How does a protein grip a surface where acidic side chains lie among aromatic ones? The acids need polar partners to replace the water they lose, while the rings favor close nonpolar packing. That is the problem this site on a SnoaL-like domain from Corynebacterium poses for a nanobody. Every structure here is computed, and each effect on binding comes from a calculation on the interface rather than an experiment.

The target: MNLSPDITPEGAGSIVNNSIRFDRSLAGSVEEIFEAVYAIMVSPDGTVDFHYGDDGNATGEVLTKDVPHTLVHTWSGPGLPVSTVTWKCGEGSIRLLHEGVVGDEAVEYAVCWHLTLDRLSGDTSDVDKLYQYYGHVA

The starting nanobody: DVQLVESGGGLVQPGGSLRLSCAASESTFSRFSMAWYRQGPGEQRELVAVIPPMGFIQYADSVKGRFTISRDNAKNMVYLLMSNLRPEDTAVYYCNRVRGTPWGQGTQVTVSS

This is the structural model for those sequences.
């Protein structure tokens, strides 16, 4: 387990017991934050995918849409089990919980969510260092 | 054992294009992020592009809009299409799993008039 603060990326999440958690502070009302999450994750036709970029290969379905607080959806990549992602939005805050994640795939998901959350807040991260960090703590 | 064989490098004029290929070990290829790295003369190896099994493809800022990484999981291949090449892209290019070892021999790309 990594306990050194000098190698922990800004805004890092945790991987514990087949779950990935993030807590982030960012500008915006709960309504603005929910709208941003929804716009990134859900296409106009209601399908869940990486909608703000050209190069995603995971999909899902919306399970719960409790505006402006909660979005729950499934998530699966090619050849991977279906898992569940919960977004909880608050005033100036966002919380992500991804359940049902095992093995080396947890690192891939954690990096994916770290970068997604960075896009929501307008931040950037060194991708190689993210893989180093999450691979170490997983 | 894990084998990585890079190919497709060569000498090219500025503004030219090359397509690099990487043949990788079969058994777990589709489950891992694959990446291209490069190392210029006297420099540290740097990440160029990452193609995860799921999630977003990532590029170094210096190559965004010019390079395209792709993969063919059925063939255990990773590709890097490089366009609008510049002299500063001159390097040995390597592919690997992110955080993977060992490294292959790499493939030399030289951009010079």
């Amino acid at each position: 387990m990594n306990l050194s603060p000098d190698i922990t990326p800004e805004g890092a999440g945790s991987i514990v017991n087949n779950s990935i958690r993030f807590d982030r502070s960012l500008a915006g009302s709960v309504e603005e934050i929910f709208e941003a999450v929804y716009a990134i994750m859900v296409s106009p036709d209601g399908t869940v995918d990486f909608h703000y970029g050209d190069d995603g290969n995971a999909t899902g379905e919306v399970l719960t849409k409790d505006v402006p607080h909660t979005l729950v959806h499934t998530w699966s990549g090619p050849g991977l089990p279906v898992s569940t992602v919960t977004w909880k939005c608050g005033e100036g805050s966002i919380r992500l919980l991804h359940e049902g994640v095992v093995g080396d795939e947890a690192v891939e998901y954690a990096v994916c969510w770290h970068l997604t959350l960075d896009r929501l807040s307008g931040d950037t991260s060194d991708v190689d260092k993210l893989y180093q960090y999450y691979g170490h703590v997983a | 054992d894990v084998q990585l064989v890079e190919s497709g490098g060569g000498l090219v004029q500025p503004g030219g294009s090359l397509r690099l290929s990487c043949a990788a070990s079969e058994s777990t290829f589709s489950r891992f992020s694959m990446a291209w790295y490069r190392q210029g003369p006297g420099e540290q190896r740097e990440l160029v592009a990452v193609i995860p099994p799921m999630g977003f493809i990532q590029y170094a800022d210096s190559v965004k809009g010019r390079f395209t990484i792709s993969r063919d999981n059925a063939k255990n291949m990773v590709y890097l299409l490089m366009s609008n090449l510049r002299p500063e892209d001159t390097a040995v290019y390597y592919c690997n799993r992110v955080r993977g070892t060992p490294w292959g021999q790499g493939t030399q790309v030289t951009v010079s008039s």

Residues are numbered sequentially along each chain, without an antibody numbering scheme. Each trial modifies the incumbent, the best design so far.

## Trial 1: Position 52

What does P52N do in CDR2? The variant is expected to be a weaker binder and is dropped. The binder's Pro52 only grazes target Glu108, and with asparagine the complex cannot be modelled reliably. So faint a contact does not explain the loss.

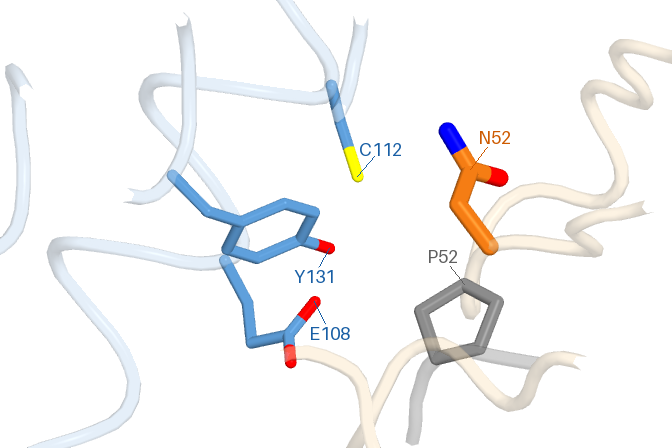
P52N near target Glu108, Cys112 and Tyr131, with the old side chain gray, the new one orange and target residues blue. Each close-up shows one of several predicted models, with close polar atoms joined by dashes; the text counts only contacts that most of the models share.

## Trial 2: Position 99

How does R99H fare in CDR3? We expect a weaker binder, so arginine stays. The binder's Arg99 lies against target Tyr131 and Gln132, whereas the histidine variant has no dependable placement. Histidine, shorter and mostly neutral, may lack the necessary reach or charge.

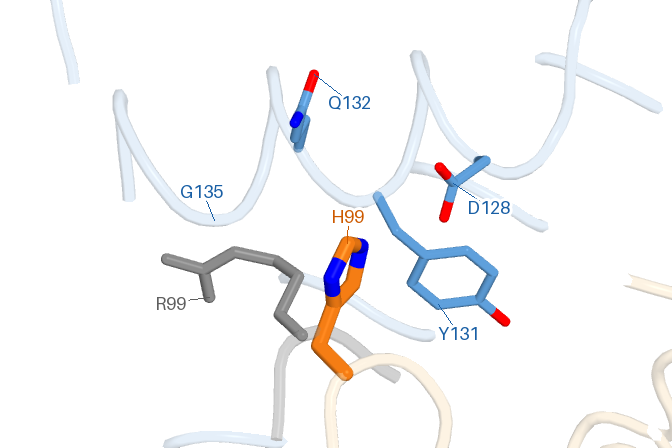
R99H beside target Asp128, Tyr131 and Gln132.

## Trial 3: Position 53

What follows from P53L in CDR2? This is expected to be a stronger binder, and it becomes the incumbent. Proline merely brushes target Asn57, Pro78 and Glu108. Leucine packs against target Tyr109, and the binder's neighboring Met54 gains contact with target Phe50. A longer nonpolar side chain seems to suit these rings.

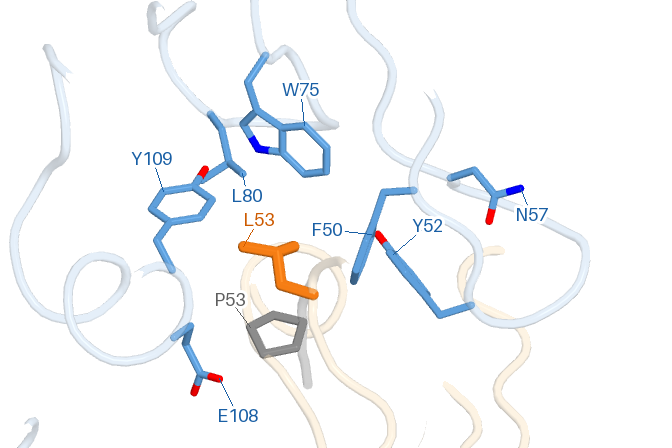
P53L with target Phe50, Asn57, Glu108 and Tyr109.

## Trial 4: Positions 32 and 53

What about F32Y/L53F, spanning CDR1 and CDR2? It is expected to bind about as well as the incumbent, which stays. The binder's Phe53 adds target Leu80, Glu108 and Cys112 to its packing, and both it and Met54 make backbone hydrogen bonds with target Tyr52. But the binder's Tyr32 keeps only target Glu108, losing Asp104, and its Arg97 loses a salt bridge to that aspartate. Gains and losses may cancel.

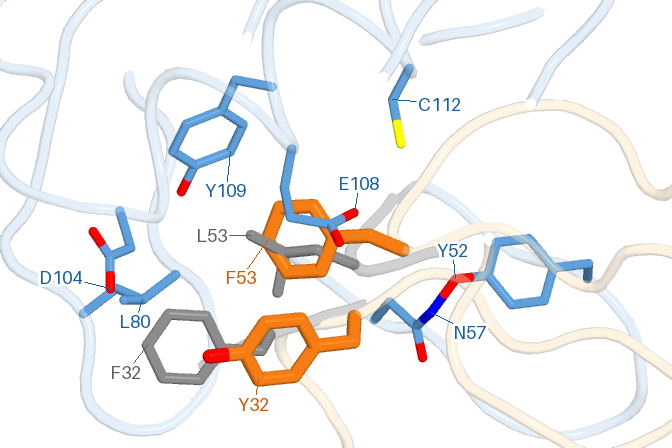
F32Y/L53F among target Tyr52, Leu80, Asp104, Glu108 and Tyr109.

## Trial 5: Position 32

Where does F32P in CDR1 lead? To a design expected to be a weaker binder, which is set aside. The binder's Phe32 rests on target Asp104 and Glu108; with proline, the docking is uncertain. Losing the broad ring or constraining the backbone could be responsible.

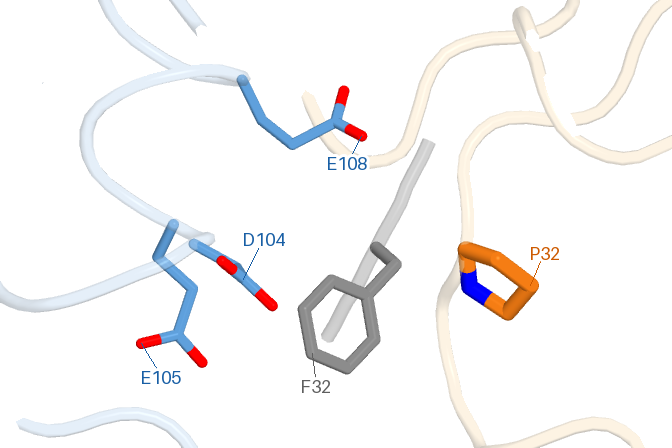
F32P facing target Asp104, Glu105 and Glu108.

## Trial 6: Positions 33 and 53

How does S33D/L53Y, in CDR1 and CDR2, compare? A far weaker binder is expected, and neither replacement is kept. The incumbent's Ser33 hydrogen-bonds to target Glu108 through side chain and backbone, while its Leu53 meets target Tyr109. The variant finds no credible arrangement. Aspartate beside glutamate suggests repulsion, though the tyrosine may share the blame.

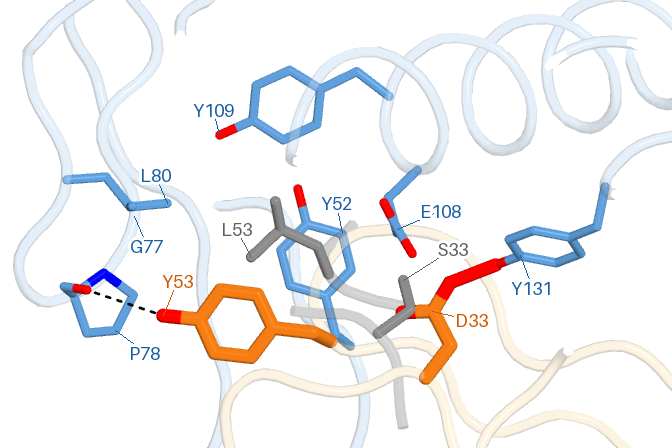
S33D/L53Y near target Glu108, Tyr109 and Tyr131.

## Trial 7: Positions 32 and 33

What happens with F32W/S33Y in CDR1? The pair is expected to make a much weaker binder and is discarded. The modelling cannot place it with confidence. Both replacements add bulk where the binder's Phe32 and Ser33 meet target Glu108, so crowding is plausible, but we cannot separate their effects.

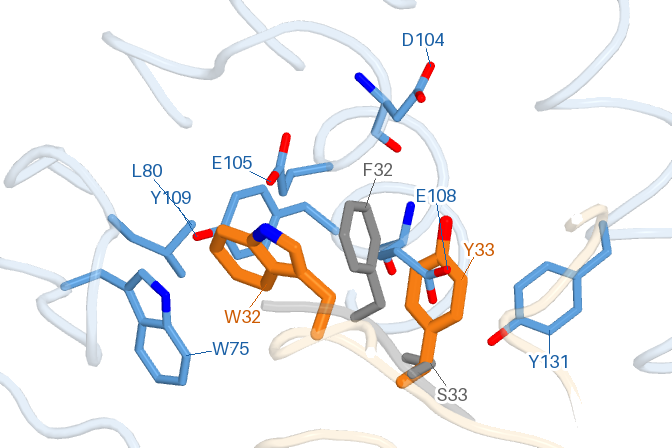
F32W/S33Y laid onto the earlier design's pose, near target Asp104, Glu108 and Tyr131.

## Trial 8: Position 54

And M54F in CDR2? It is expected to be a far stronger binder and takes over as incumbent. Methionine and phenylalanine touch the same target residues: Phe50, Trp75, Tyr109, Cys112 and Trp113. The likely difference is fit, with a flat, rigid ring filling this aromatic pocket better than a flexible chain.

Elsewhere, the binder's Phe56 gains packing on target Thr116, and its framework Asn73 gains a backbone hydrogen bond with target Asp55. Its Phe32 and Arg97 both lose target Asp104.

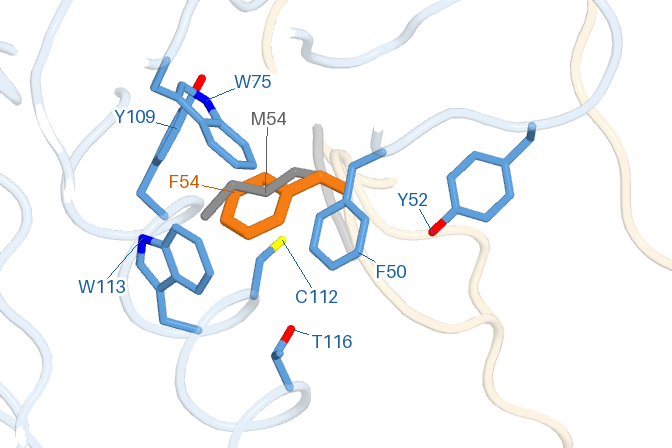
M54F among target Phe50, Trp75, Tyr109, Cys112 and Trp113.

## Trial 9: Position 54

What does F54L do at that same position? We expect a far weaker binder, and phenylalanine remains. Leucine keeps most of the pocket contacts but misses target Trp75. The binder's Gln58 also leaves target Leu115, and its Asn73 loses the bond to target Asp55. Being hydrophobic is apparently not enough here.

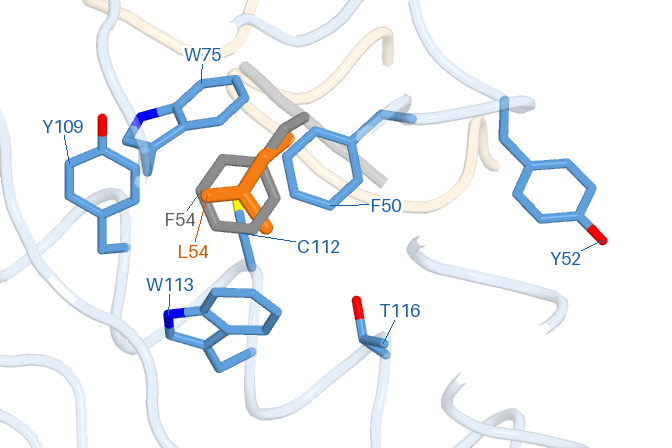
F54L with target Phe50, Trp75, Tyr109 and Trp113.

## Trial 10: Position 53

How does L53F behave alone in CDR2? Binding is expected to be essentially unchanged, so leucine stays. Phenylalanine keeps target Tyr109 and trades Pro78 for Asn57, Leu80 and Glu108, with a backbone hydrogen bond to Asn57. Meanwhile the binder's Phe32 loses target Glu108. At target Asp55, both the bond from binder Asn73 and the like-charge approach of binder Asp72 disappear. The ring seems to redistribute contacts without net benefit.

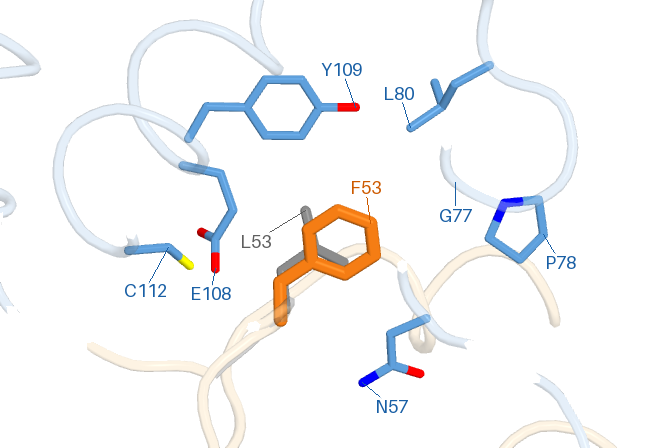
L53F beside target Asn57, Pro78, Leu80, Glu108 and Tyr109.

## Trial 11: Position 31

What comes of R31H in CDR1? It is expected to be about as strong a binder, and the incumbent stands. Arginine's salt bridge to target Glu105 becomes a hydrogen bond, while histidine also packs against target Pro78 and Gly79. The binder's Pro52 adds a backbone hydrogen bond with target Tyr52. These contacts may make up for the lost charge.

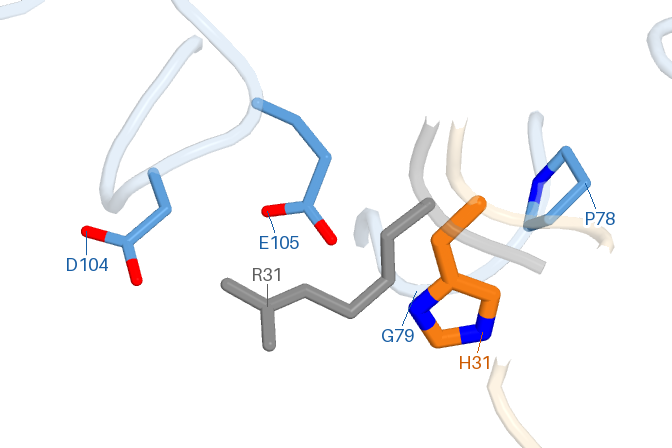
R31H near target Pro78, Gly79 and Glu105.

## Trial 12: Position 33

What should we expect of S33R in CDR1? A much weaker binder, which is not retained. The incumbent's Ser33 hydrogen-bonds to target Glu108 and Tyr131, but the arginine variant has no trustworthy bound structure. Although its charge complements glutamate, arginine is probably too large for a spot where a small hydroxyl fits.

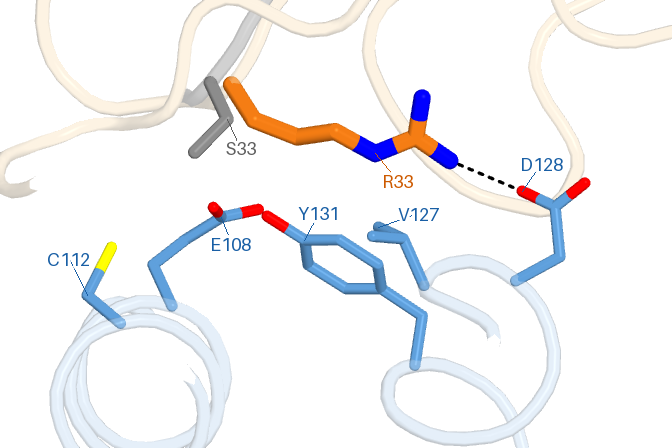
S33R beside target Glu108, Cys112 and Tyr131.

## Trial 13: Positions 33 and 50

How does S33P/V50M, across CDR1 and CDR2, turn out? The design is expected to be a weaker binder and is left behind. Proline, lacking both hydroxyl and backbone NH, only packs against target Glu108, and serine's hydrogen bonds vanish. The binder's Arg31 also loses its salt bridge to target Glu105, and its Phe32 leaves Glu108. Methionine meets target Val127 more fully than valine does, and binder Leu47 joins it there. The CDR1 losses probably outweigh this packing, though neither replacement is tested alone.

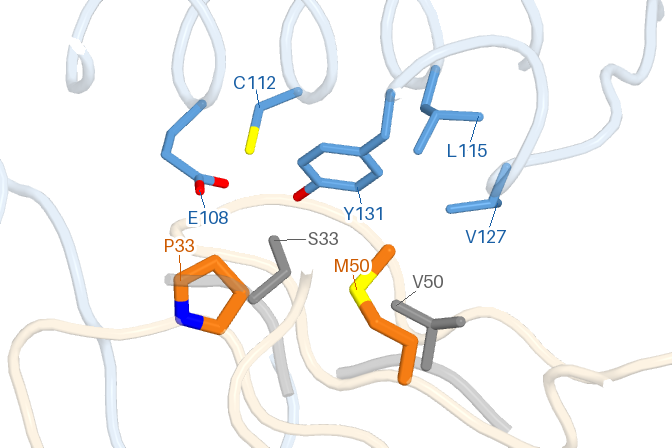
S33P/V50M with target Glu108, Val127 and Tyr131.

## Trial 14: Positions 34 and 52

What do we get from M34R/P52A, in CDR1 and CDR2? This variant is expected to be a stronger binder and becomes the incumbent. Binder position 34 makes no lasting target contact before or after. At binder position 52, proline skims target Tyr52 and Cys112, and alanine skims Cys112 and Tyr131. Elsewhere the binder's Phe32 gains target Asp104 and Glu105, and its Leu47 gains target Asp128, while its Gln58 loses target Leu115. The effect may be indirect, and neither replacement can be credited alone.

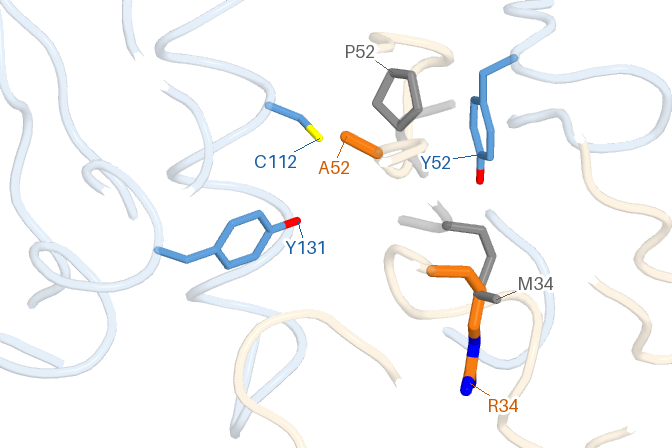
M34R/P52A, with target Tyr52, Cys112 and Tyr131.

## Trial 15: Position 54

What does F54L do in this new setting? A weaker binder is expected, so the CDR2 phenylalanine stays. Leucine holds target Phe50 and Trp75 but leaves Tyr109, Cys112 and Trp113, turning to Asn57 and Pro78 and forming backbone hydrogen bonds with target Tyr52 and Gly53. The binder's Asn73 loses target Asp55. Since Trp75 is retained this time, the ring's advantage seems to lie in filling the whole pocket.

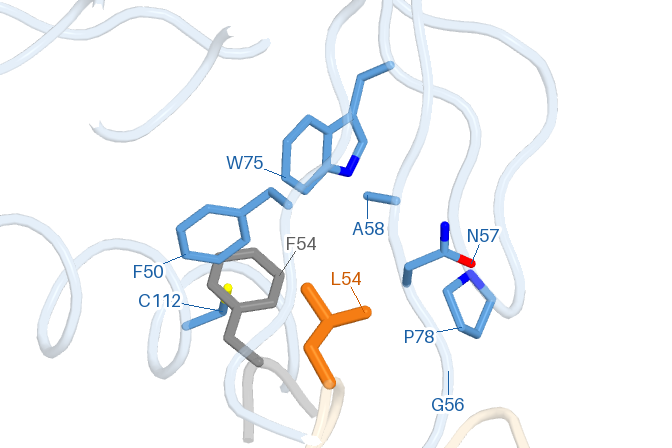
F54L among target Phe50, Asn57, Trp75, Pro78 and Cys112.

## Trial 16: Positions 53 and 54

How does L53Y/F54Y fare in CDR2? It is expected to be a far weaker binder and is not adopted. The nanobody shifts on the target. Its Tyr53 keeps target Tyr109 and forms a backbone hydrogen bond with Asn57, but its Tyr54 loses target Trp75, Tyr109 and Trp113. Its Phe56 moves from target Thr116 and Arg119 to Tyr52 and Val127. The pocket may not accommodate a hydroxyl, although either tyrosine could drive the shift.

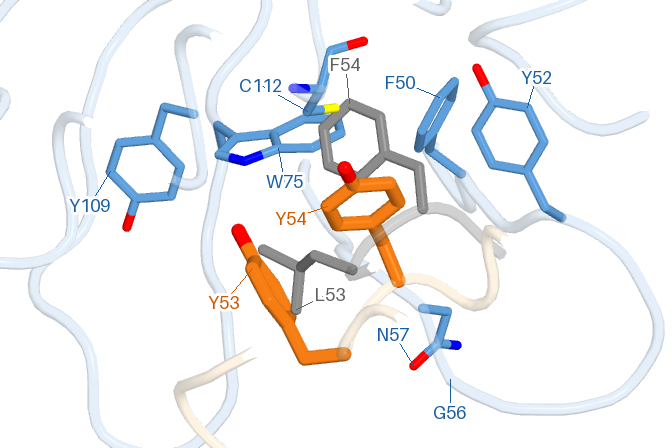
L53Y/F54Y near target Phe50, Tyr52, Asn57, Trp75 and Tyr109.

## What the target wants

The best design carries M34R/P52A/P53L/M54F. Its interface is modelled with confidence, and it is expected to be a far stronger binder than the starting nanobody.

Its sequence: DVQLVESGGGLVQPGGSLRLSCAASESTFSRFSRAWYRQGPGEQRELVAVIALFGFIQYADSVKGRFTISRDNAKNMVYLLMSNLRPEDTAVYYCNRVRGTPWGQGTQVTVSS

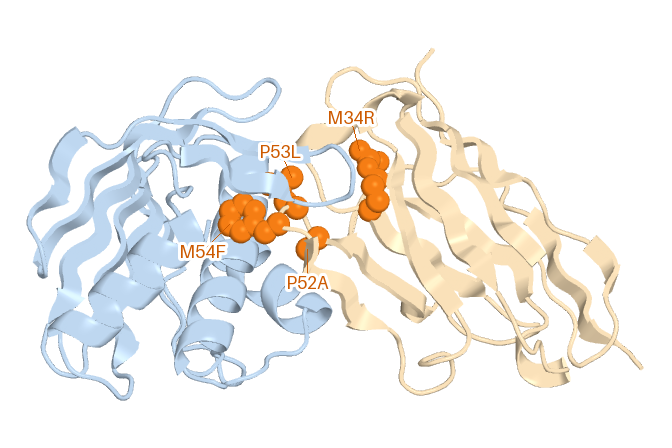
The whole final complex, with the target pale blue, the binder pale orange and side chains that differ from the start as orange spheres.

The predictions favor a nonpolar CDR2, centered on Phe54 in the pocket of target Phe50, Tyr52, Trp75, Tyr109, Cys112 and Trp113. Beside it, binder position 53 takes leucine or phenylalanine against target Tyr109, and binder Phe56 covers target Leu115, Thr116 and Arg119. Arg34 and Ala52 in the binder are supported only as a pair.

For the target's acids, the predictions favor well-placed partners: a small hydrogen-bonding Ser33 for Glu108, a ring at binder position 32 lying alongside, and arginine or histidine at 31 for Glu105. In the final model, the binder's Arg97 and Arg99 form salt bridges with target Asp104 and Asp128, and Arg99 also packs on target Tyr131.

They disfavor methionine or leucine at binder position 54, proline at 32, asparagine at 52, histidine at 99 and arginine at 33. Aspartate, tyrosine or proline at 33, and tyrosine at 53 or 54, are also suspect, though each appears only alongside another replacement.